# Designing a minibinder against a Micrococcales ATPase domain

This site asks a binder to cover exposed hydrophobic side chains while accommodating the acidic and basic ones around them. Burying the former can pay, but burying a charge without a partner is costly. The target is a histidine kinase/HSP90-like ATPase domain-containing protein from Micrococcales, possibly just one domain of it. All structures and outcomes here are computed, and no affinity has been measured.

Target sequence: MEDTVVQSSDEVAPRPQTDAGIPSSRPPERFRPVRSWQLDSVTDLARVRRELLAEITAPHAEPQESLGRVPENMVLVASELATNALQHGLPPTVLSLSADDLDYLLDVCDTDLETTPVLAGERPSGAGGFGLLIAHRLSQEVGWYTTDETKHVWATFPAQR

Starting binder, 85 residues: SEEKAEELIRRIAERFGVSEERVRRMYEIAREVAGNPDEFSADNAPLVYYVFYRHLGLPPEELIEVLRDFFSPEEIEAIYALRNQ

The predicted pose of the binder on its target:
């Protein structure tokens, strides 16, 4: 594990430049699938956000006490990653939720193998510029990888406070 | 200042019919992402606009009209630059 990454996310540092990329890496292998959604356009996001939130909170008797702000953060990051894939990637776009005992994993994939999600240094140049910044700041870890046929951007979150 | 932030939150909630708690949460996210949680910062105006527009679903021009009372003209121009991309 890279301790320097944790230190660089501390807010005491100078106003961050937006030129830092997200790492090319695969998520930890411990996660098990919970549910997936295929998105055809940004108009699907309202439904997918509601269903994602329900999936995260339904197992908990008191989500506010057990999860805090995690479900809200996950929904916001899912929206940003999915919008980025829909606007800048190639279909089909699939959002996947996975979990283990400790963490949740969100994964958004599309079929654009030609462009990287290294959108670091994104100036405030439209909706996409802030999306990866929000994902990076609200997630435990974020990364991206490709297979032979798909590109994935992923983020993890604690499954308990 | 914290007083200025609370006034912004109240004005957005009243103008657009959104709960103060939800507006406060979105404002806090914008500040957390900007990396300056202790200050209502004029430097984060495009990010405050982005979060309110995108995650509260607020109409852009009416939102900017409210933000003019809280941000400098230069910061409002940065919001327009964001929209033109």
């Amino acid at each position: 594990m890279e301790d320097t990454v944790v230190q660089s996310s501390d807010e005491v540092a100078p106003r961050p430049q937006t030129d830092a990329g997200i790492p090319s890496s695969r998520p930890p292998e411990r996660f098990r699938p919970v549910r997936s959604w295929q998105l055809d356009s940004v108009t699907d996001l309202a439904r997918v956000r509601r269903e994602l939130l329900a999936e995260i909170t339904a197992p908990h008797a008191e989500p506010q006490e057990s999860l805090g702000r995690v479900p809200e953060n996950m929904v916001l990051v899912a929206s940003e990653l999915a919008t980025n894939a829909l606007q800048h990637g190639l279909p089909p776009t699939v959002l996947s939720l996975s979990a283990d005992d400790l963490d949740y994993l969100l994964d958004v994939c599309d079929t654009d193998l030609e462009t990287t999600p290294v959108l670091a240094g994104e100036r405030p140049s439209g909706a996409g510029g802030f999306g990866l910044l929000i994902a990076h700041r609200l997630s435990q870890e974020v990364g991206w990888y490709t297979t032979d046929e798909t590109k994935h951007v992923w983020a993890t979150f604690p499954a308990q406070r | 200042s914290e007083e200025k932030a609370e006034e912004l939150i109240r004005r957005i909630a009243e103008r657009f019919g959104v709960s103060e708690e939800r507006v406060r949460r979105m404002y806090e996210i914008a500040r957390e992402v900007a990396g300056n949680p202790d200050e209502f910062s004029a430097d984060n105006a495009p990010l405050v606009y982005y979060v309110f527009y995108r995650h509260l679903g607020l109409p852009p021009e009416e939102l900017i009209e409210v933000l003019r009372d809280f941000f400098s003209p230069e910061e409002i121009e940065a919001i327009y630059a964001l929209r033109n991309q």

Binder helix 2 initially meets target R69, E72, N73 and the stretch from L133 to L138, while helix 3 lies against target L76, E80 and F130. Every swap is in the binder, and each trial is compared with the parent, the best design so far.

## Trial 1

The swaps are D to E at position 43, P to V at 46, L to M at 47 and L to F at 82. Together they are predicted to be harmless but no help, so the parent stays. Positions 46, 47 and 82 still pack against target F130, and F82 also reaches target G126. Loop residue E43 has no lasting contact. This patch seems to accept various nonpolar side chains.

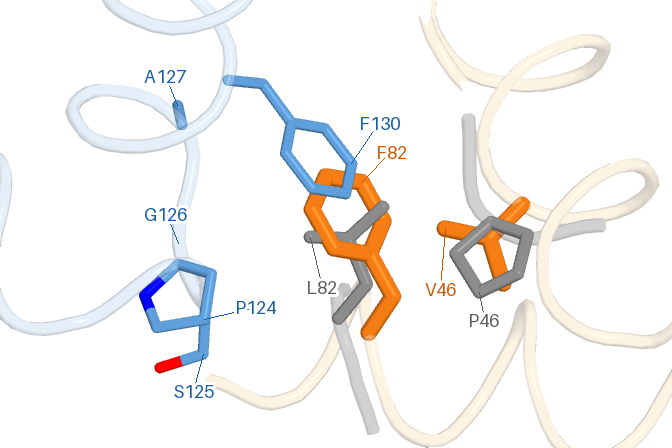
Position 82 (L to F) and position 46 (P to V) near target G126 and F130, with old side chains gray, new ones orange and target residues blue. Throughout, dashed lines are the polar contacts of just the one model drawn; the text counts only contacts that most of the models share.

## Trial 2

Changing G to K at position 35 and H to R at 55 has a strongly negative predicted effect, and both are dropped. The variant cannot be placed reliably on the target. Binder H55 had packed against target L76 and hydrogen-bonded to E80, where arginine may be too long. Lysine at 35 could also be repelled by nearby target R137.

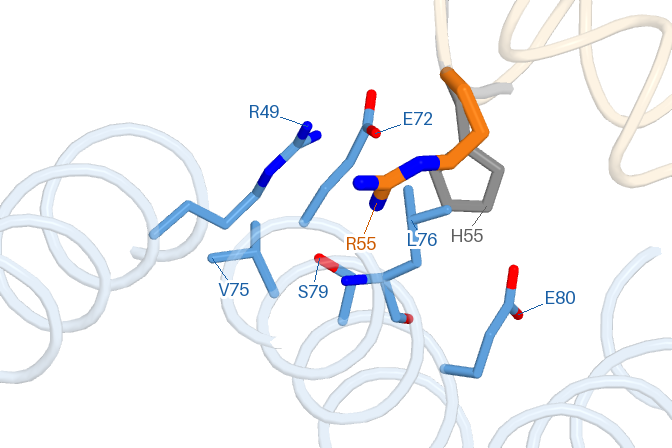
H to R at position 55, overlaid on the parent's pose near target L76 and E80.

## Trial 3

R to Y at position 25, with R to E at 68, is predicted to be helpful, and this becomes the parent. In helix 2, R25 formed a salt bridge with target E72 but sat near the like charge of R69. Tyrosine removes that repulsion, packs against target E72 and L76, and keeps a hydrogen bond to N73. It is the likelier cause, since position 68 makes no steady contact.

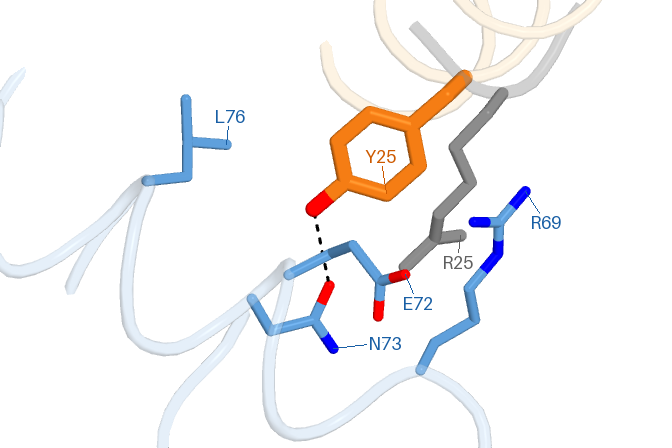
R to Y at position 25, beside target R69, E72, N73 and L76.

## Trial 4

The lone swap is I to A at position 29. Its predicted effect is positive, and it is kept. Isoleucine packed against target L76 and L138, whereas alanine only grazes R69 and L76. Binder E32 and V33 now pack against target L138, suggesting that less bulk lets helix 2 settle better.

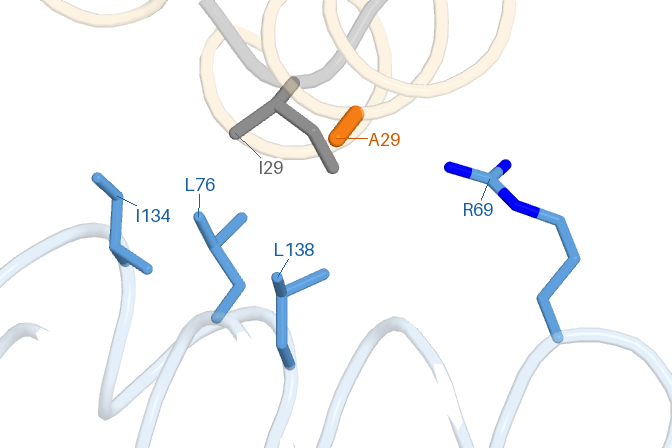
I to A at position 29, near target R69, L76 and L138.

## Trial 5

R to K at position 54 is predicted to be harmless, without any gain, so arginine stays. Lysine preserves this helix 3 salt bridge to target E80 but loses packing against T83. The charge probably matters more than that packing.

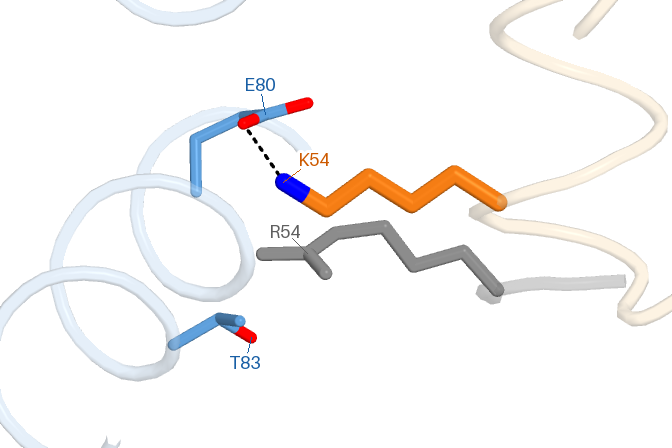
R to K at position 54, with target E80 and T83.

## Trial 6

This trial combines A to M at position 34 with Y to Q at 50. The pair is predicted to be very harmful and is discarded. Glutamine keeps the hydrogen bond to target E80 and contact with F130, but loses the ring's packing against E80, A127 and I134. Binder M26 also leaves target L76. Position 34 only brushes target R137 either way, so the missing ring is the likelier cause.

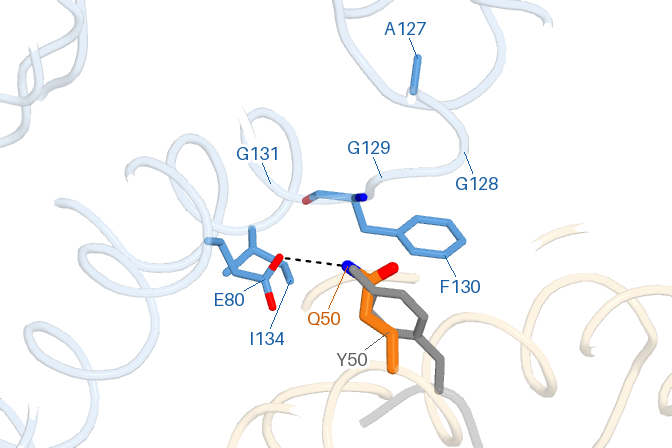
Y to Q at position 50, among target E80, A127, F130 and I134.

## Trial 7

The swaps are Y to R at position 25, E to P at 39, L to M at 47 and I to V at 79. Their predicted effect is negative, leaving the parent unchanged. R25 regains its salt bridge with target E72 but lacks tyrosine's contacts with R69, N73 and L76. That loss may outweigh M47 reaching target L133 and binder E28 pairing with target R69. Positions 39 and 79 make no steady contact.

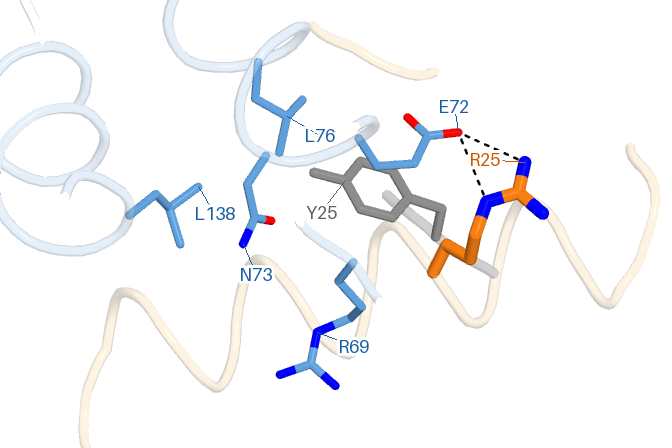
Y to R at position 25, facing target R69, E72, N73 and L76.

## Trial 8

Here Y to V at position 25 joins D to W at 38 and H to Y at 55. The set is predicted to be very harmful and is dropped. V25 retains only packing against target E72. Y55 still engages target L76 and E80 and adds S79, while W38 finds no partner. Binder E28 and R54 gain polar contacts, apparently too little to offset the losses at 25.

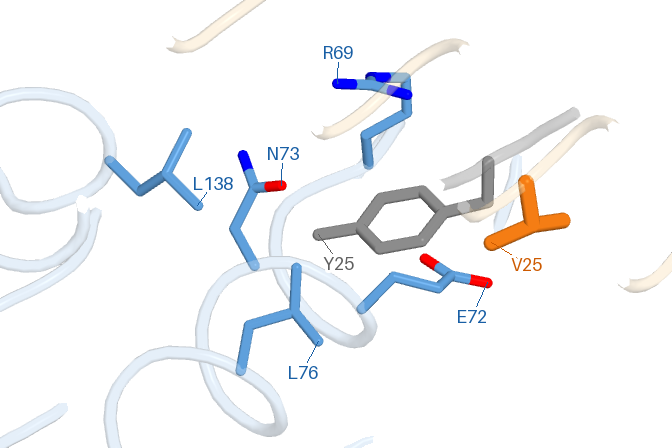
Y to V at position 25, near target E72, N73 and L76.

## Trial 9

With V to K at position 33, Y to N at 50 and R to D at 54, the predicted effect is strongly negative, and the parent stands. No dependable binding mode emerges. Each swap is suspect: lysine brings charge to the patch around target I134 and L138, asparagine removes a well-packed ring, and aspartate would face the like charge of target E80.

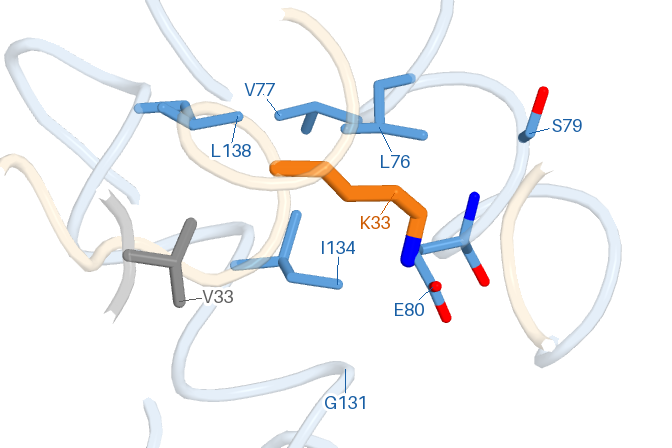
V to K at position 33, overlaid on the parent's pose, with target L76, E80, I134 and L138.

## Trial 10

The swaps are V to I at position 33, A to G at 34, L to F at 47 and R to P at 54. They are predicted to be very harmful, and none is kept. The complex is too uncertain to read contacts from. Proline removes the salt bridge to target E80 and may distort helix 3, while glycine may loosen helix 2. The larger side chains cannot be judged separately.

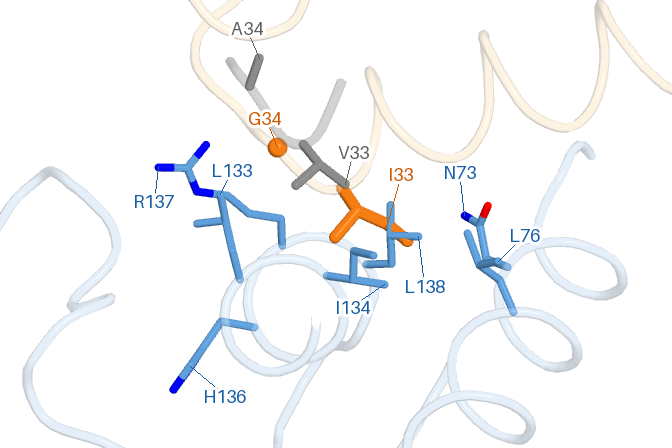
V to I at position 33 and A to G at 34, overlaid on the parent's pose near target I134, R137 and L138.

## Trial 11

Y to L at position 25, E to D at 32, V to F at 33 and Q to N at 85 have a strongly negative predicted effect, so the parent stays. The variant's placement is unreliable. Leucine cannot supply tyrosine's side-chain hydrogen bonds, aspartate may fall short of E32's partner, target R69, and phenylalanine may crowd target I134 and L138. Q85 had only skimmed target G126.

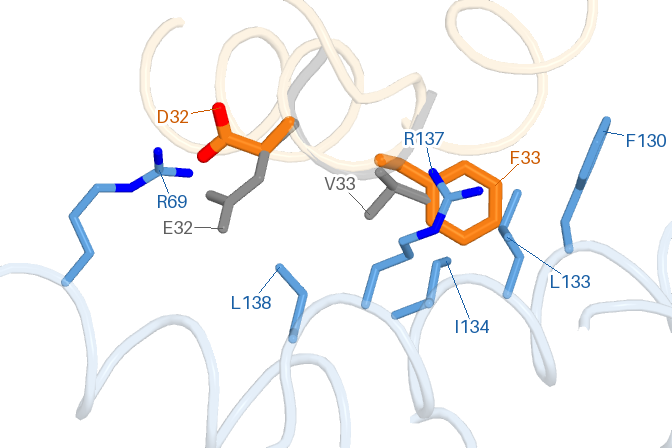
V to F at position 33 and E to D at 32, overlaid on the parent's pose near target R69, I134 and L138.

## Trial 12

The swaps are M to H at position 26, V to I at 51 and Y to T at 53. The predicted effect is positive, giving a new parent. In helix 3, the longer I51 packs against target I134, which valine scarcely reached, and binder H55 gains a hydrogen bond to target R49. These gains may outweigh H26 losing most contact with target L76. Position 53 has no steady partner.

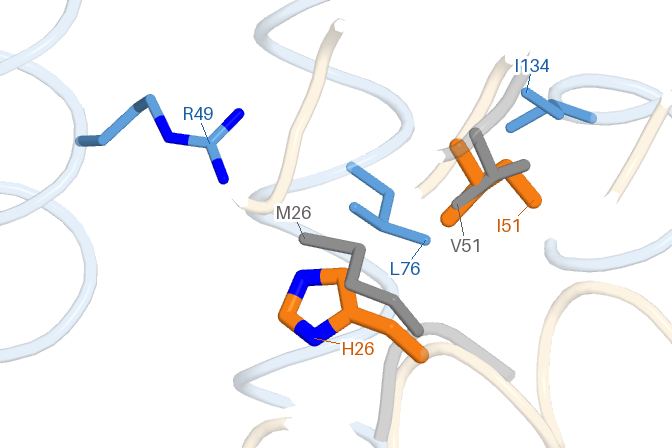
M to H at position 26 and V to I at 51, with target R49, L76 and I134.

## Trial 13

E to S at position 2, R to V at 31, L to M at 47 and S to T at 72 are predicted to be helpful, and all carry forward. Only position 47 steadily touches the target, where flexible methionine keeps F130 and adds I134. However, M47 also appeared in trials 1 and 7 without an overall gain, so the benefit may depend on its neighbours or the other swaps.

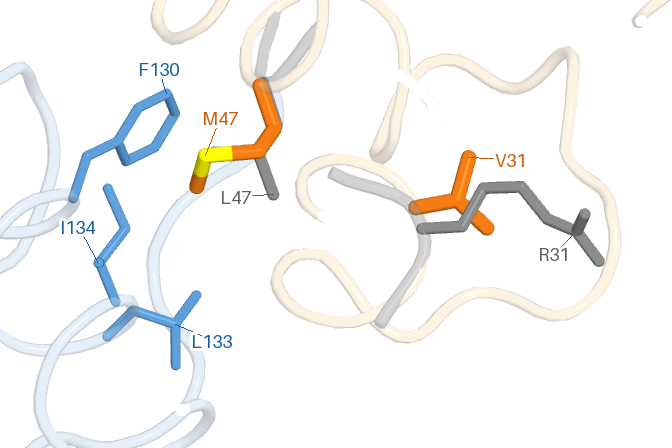
L to M at position 47 and R to V at 31, with the old binder overlaid on the new pose near target F130, L133 and I134.

## Trial 14

The swaps are Y to H at position 25, V to A at 33, M to Y at 47 and E to A at 74. This combination is predicted to be harmful and is set aside. H25 keeps only target E72, and A33 stops packing against target L133 and R137. Binder P46 and Y50 lose target F130 and A127, respectively. New hydrogen bonds, including one from Y47 to target R137, apparently do not compensate. Position 74 makes no steady contact.

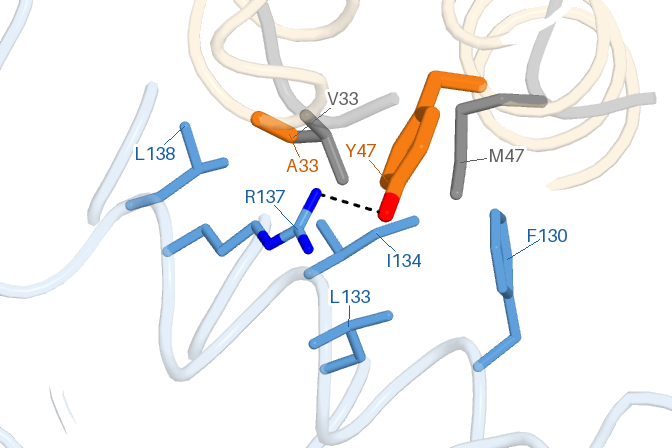
V to A at position 33 and M to Y at 47, near target F130, L133, I134 and R137.

## Trial 15

For Y to M at position 25, A to I at 42 and H to V at 55, the predicted effect is strongly negative, and the parent is retained. No trustworthy pose results. Methionine and valine cannot replace the side-chain hydrogen bonds of Y25 to target N73 and of H55 to target R49 and E80, a plausible cause. A42 had no steady contact.

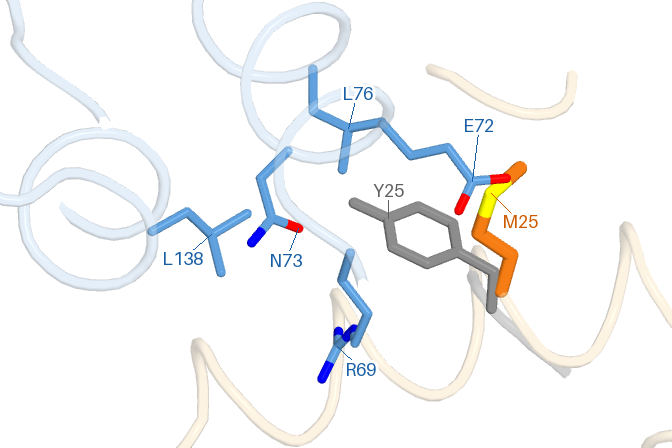
Y to M at position 25, overlaid on the parent's pose beside target E72, N73 and L76.

## Trial 16

A to P at position 29, V to A at 33 and R to Y at 54 are predicted to be very harmful and are discarded. The binder has no well-defined pose. Proline may kink helix 2, alanine offers less surface to the target's hydrophobic patch, and tyrosine cannot form the salt bridge to target E80.

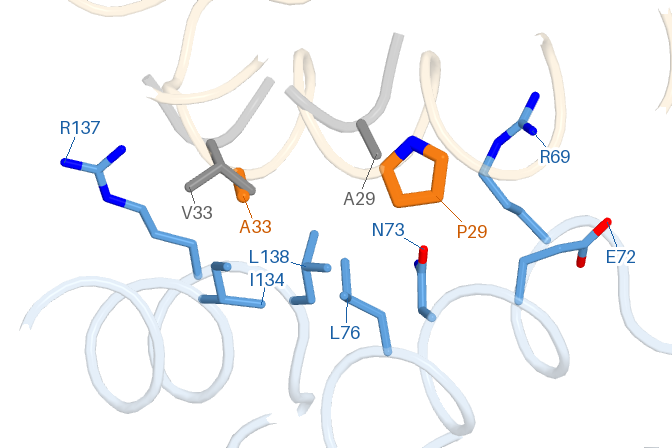
V to A at position 33 and A to P at 29, near target L76, I134, R137 and L138.

## Trial 17

The swaps are Y to R at position 25, D to E at 43, P to V at 46 and A to P at 78. Their predicted effect is negative, so the parent stays. As in trial 7, R25 holds only target E72, while binder E28 pairs with target R69. Binder I51 and R54 lose packing against target I134 and T83, respectively. V46 still meets target F130. P78 has no steady contact but could disturb helix 5.

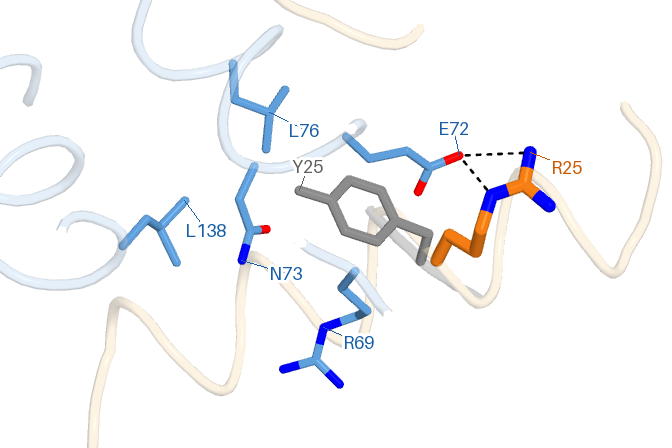
Y to R at position 25, alongside target R69, E72, N73 and L76.

## The resulting design

The best design comes from trial 13 and includes the swaps from trials 3, 4 and 12. Its modelled interface is confident, and it is predicted to be far better than the start.

Final binder: SSEKAEELIRRIAERFGVSEERVRYHYEAAVEVAGNPDEFSADNAPMVYYIFTRHLGLPPEELIEVLEDFFTPEEIEAIYALRNQ

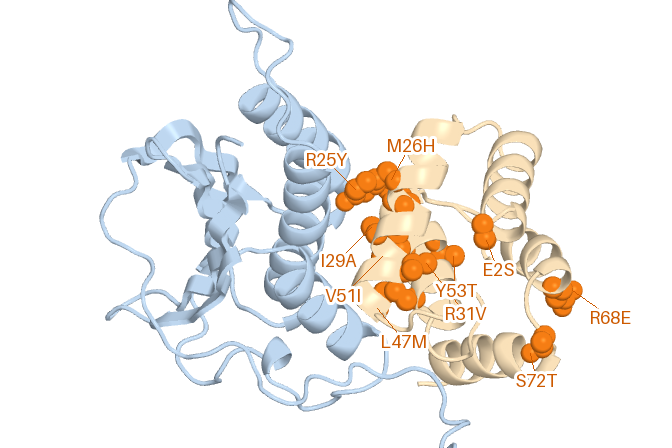
The final complex, with the target pale blue, the binder pale orange and side chains that differ from the start as orange spheres.

## What the target wants

On binder helix 2, the predictions favor tyrosine at 25, packing against target R69, E72 and L76 and hydrogen-bonding to N73. Every variant replacing it fared worse, though always with other swaps. They also favor small alanine at 29, the only gain traced to a single swap. Valine at 33 suits target L133, I134, R137 and L138, and glutamate at 32 pairs with target R69.

On helix 3, the favored arrangement surrounds target E80 with Y50, H55 and a positive charge at 54, either arginine or lysine. Nonpolar side chains at binder positions 46, 47 and 51, with 82 on helix 5, cover target F130 and I134.

The predictions argue against trading the rings at 25 and 50 for isolated polar contacts, or adding bulk at 29. More tentatively, since these swaps came in groups, they disfavor charge or a large size change at 33, removing the charge at 54, replacing H55, and putting proline within the contacting helices.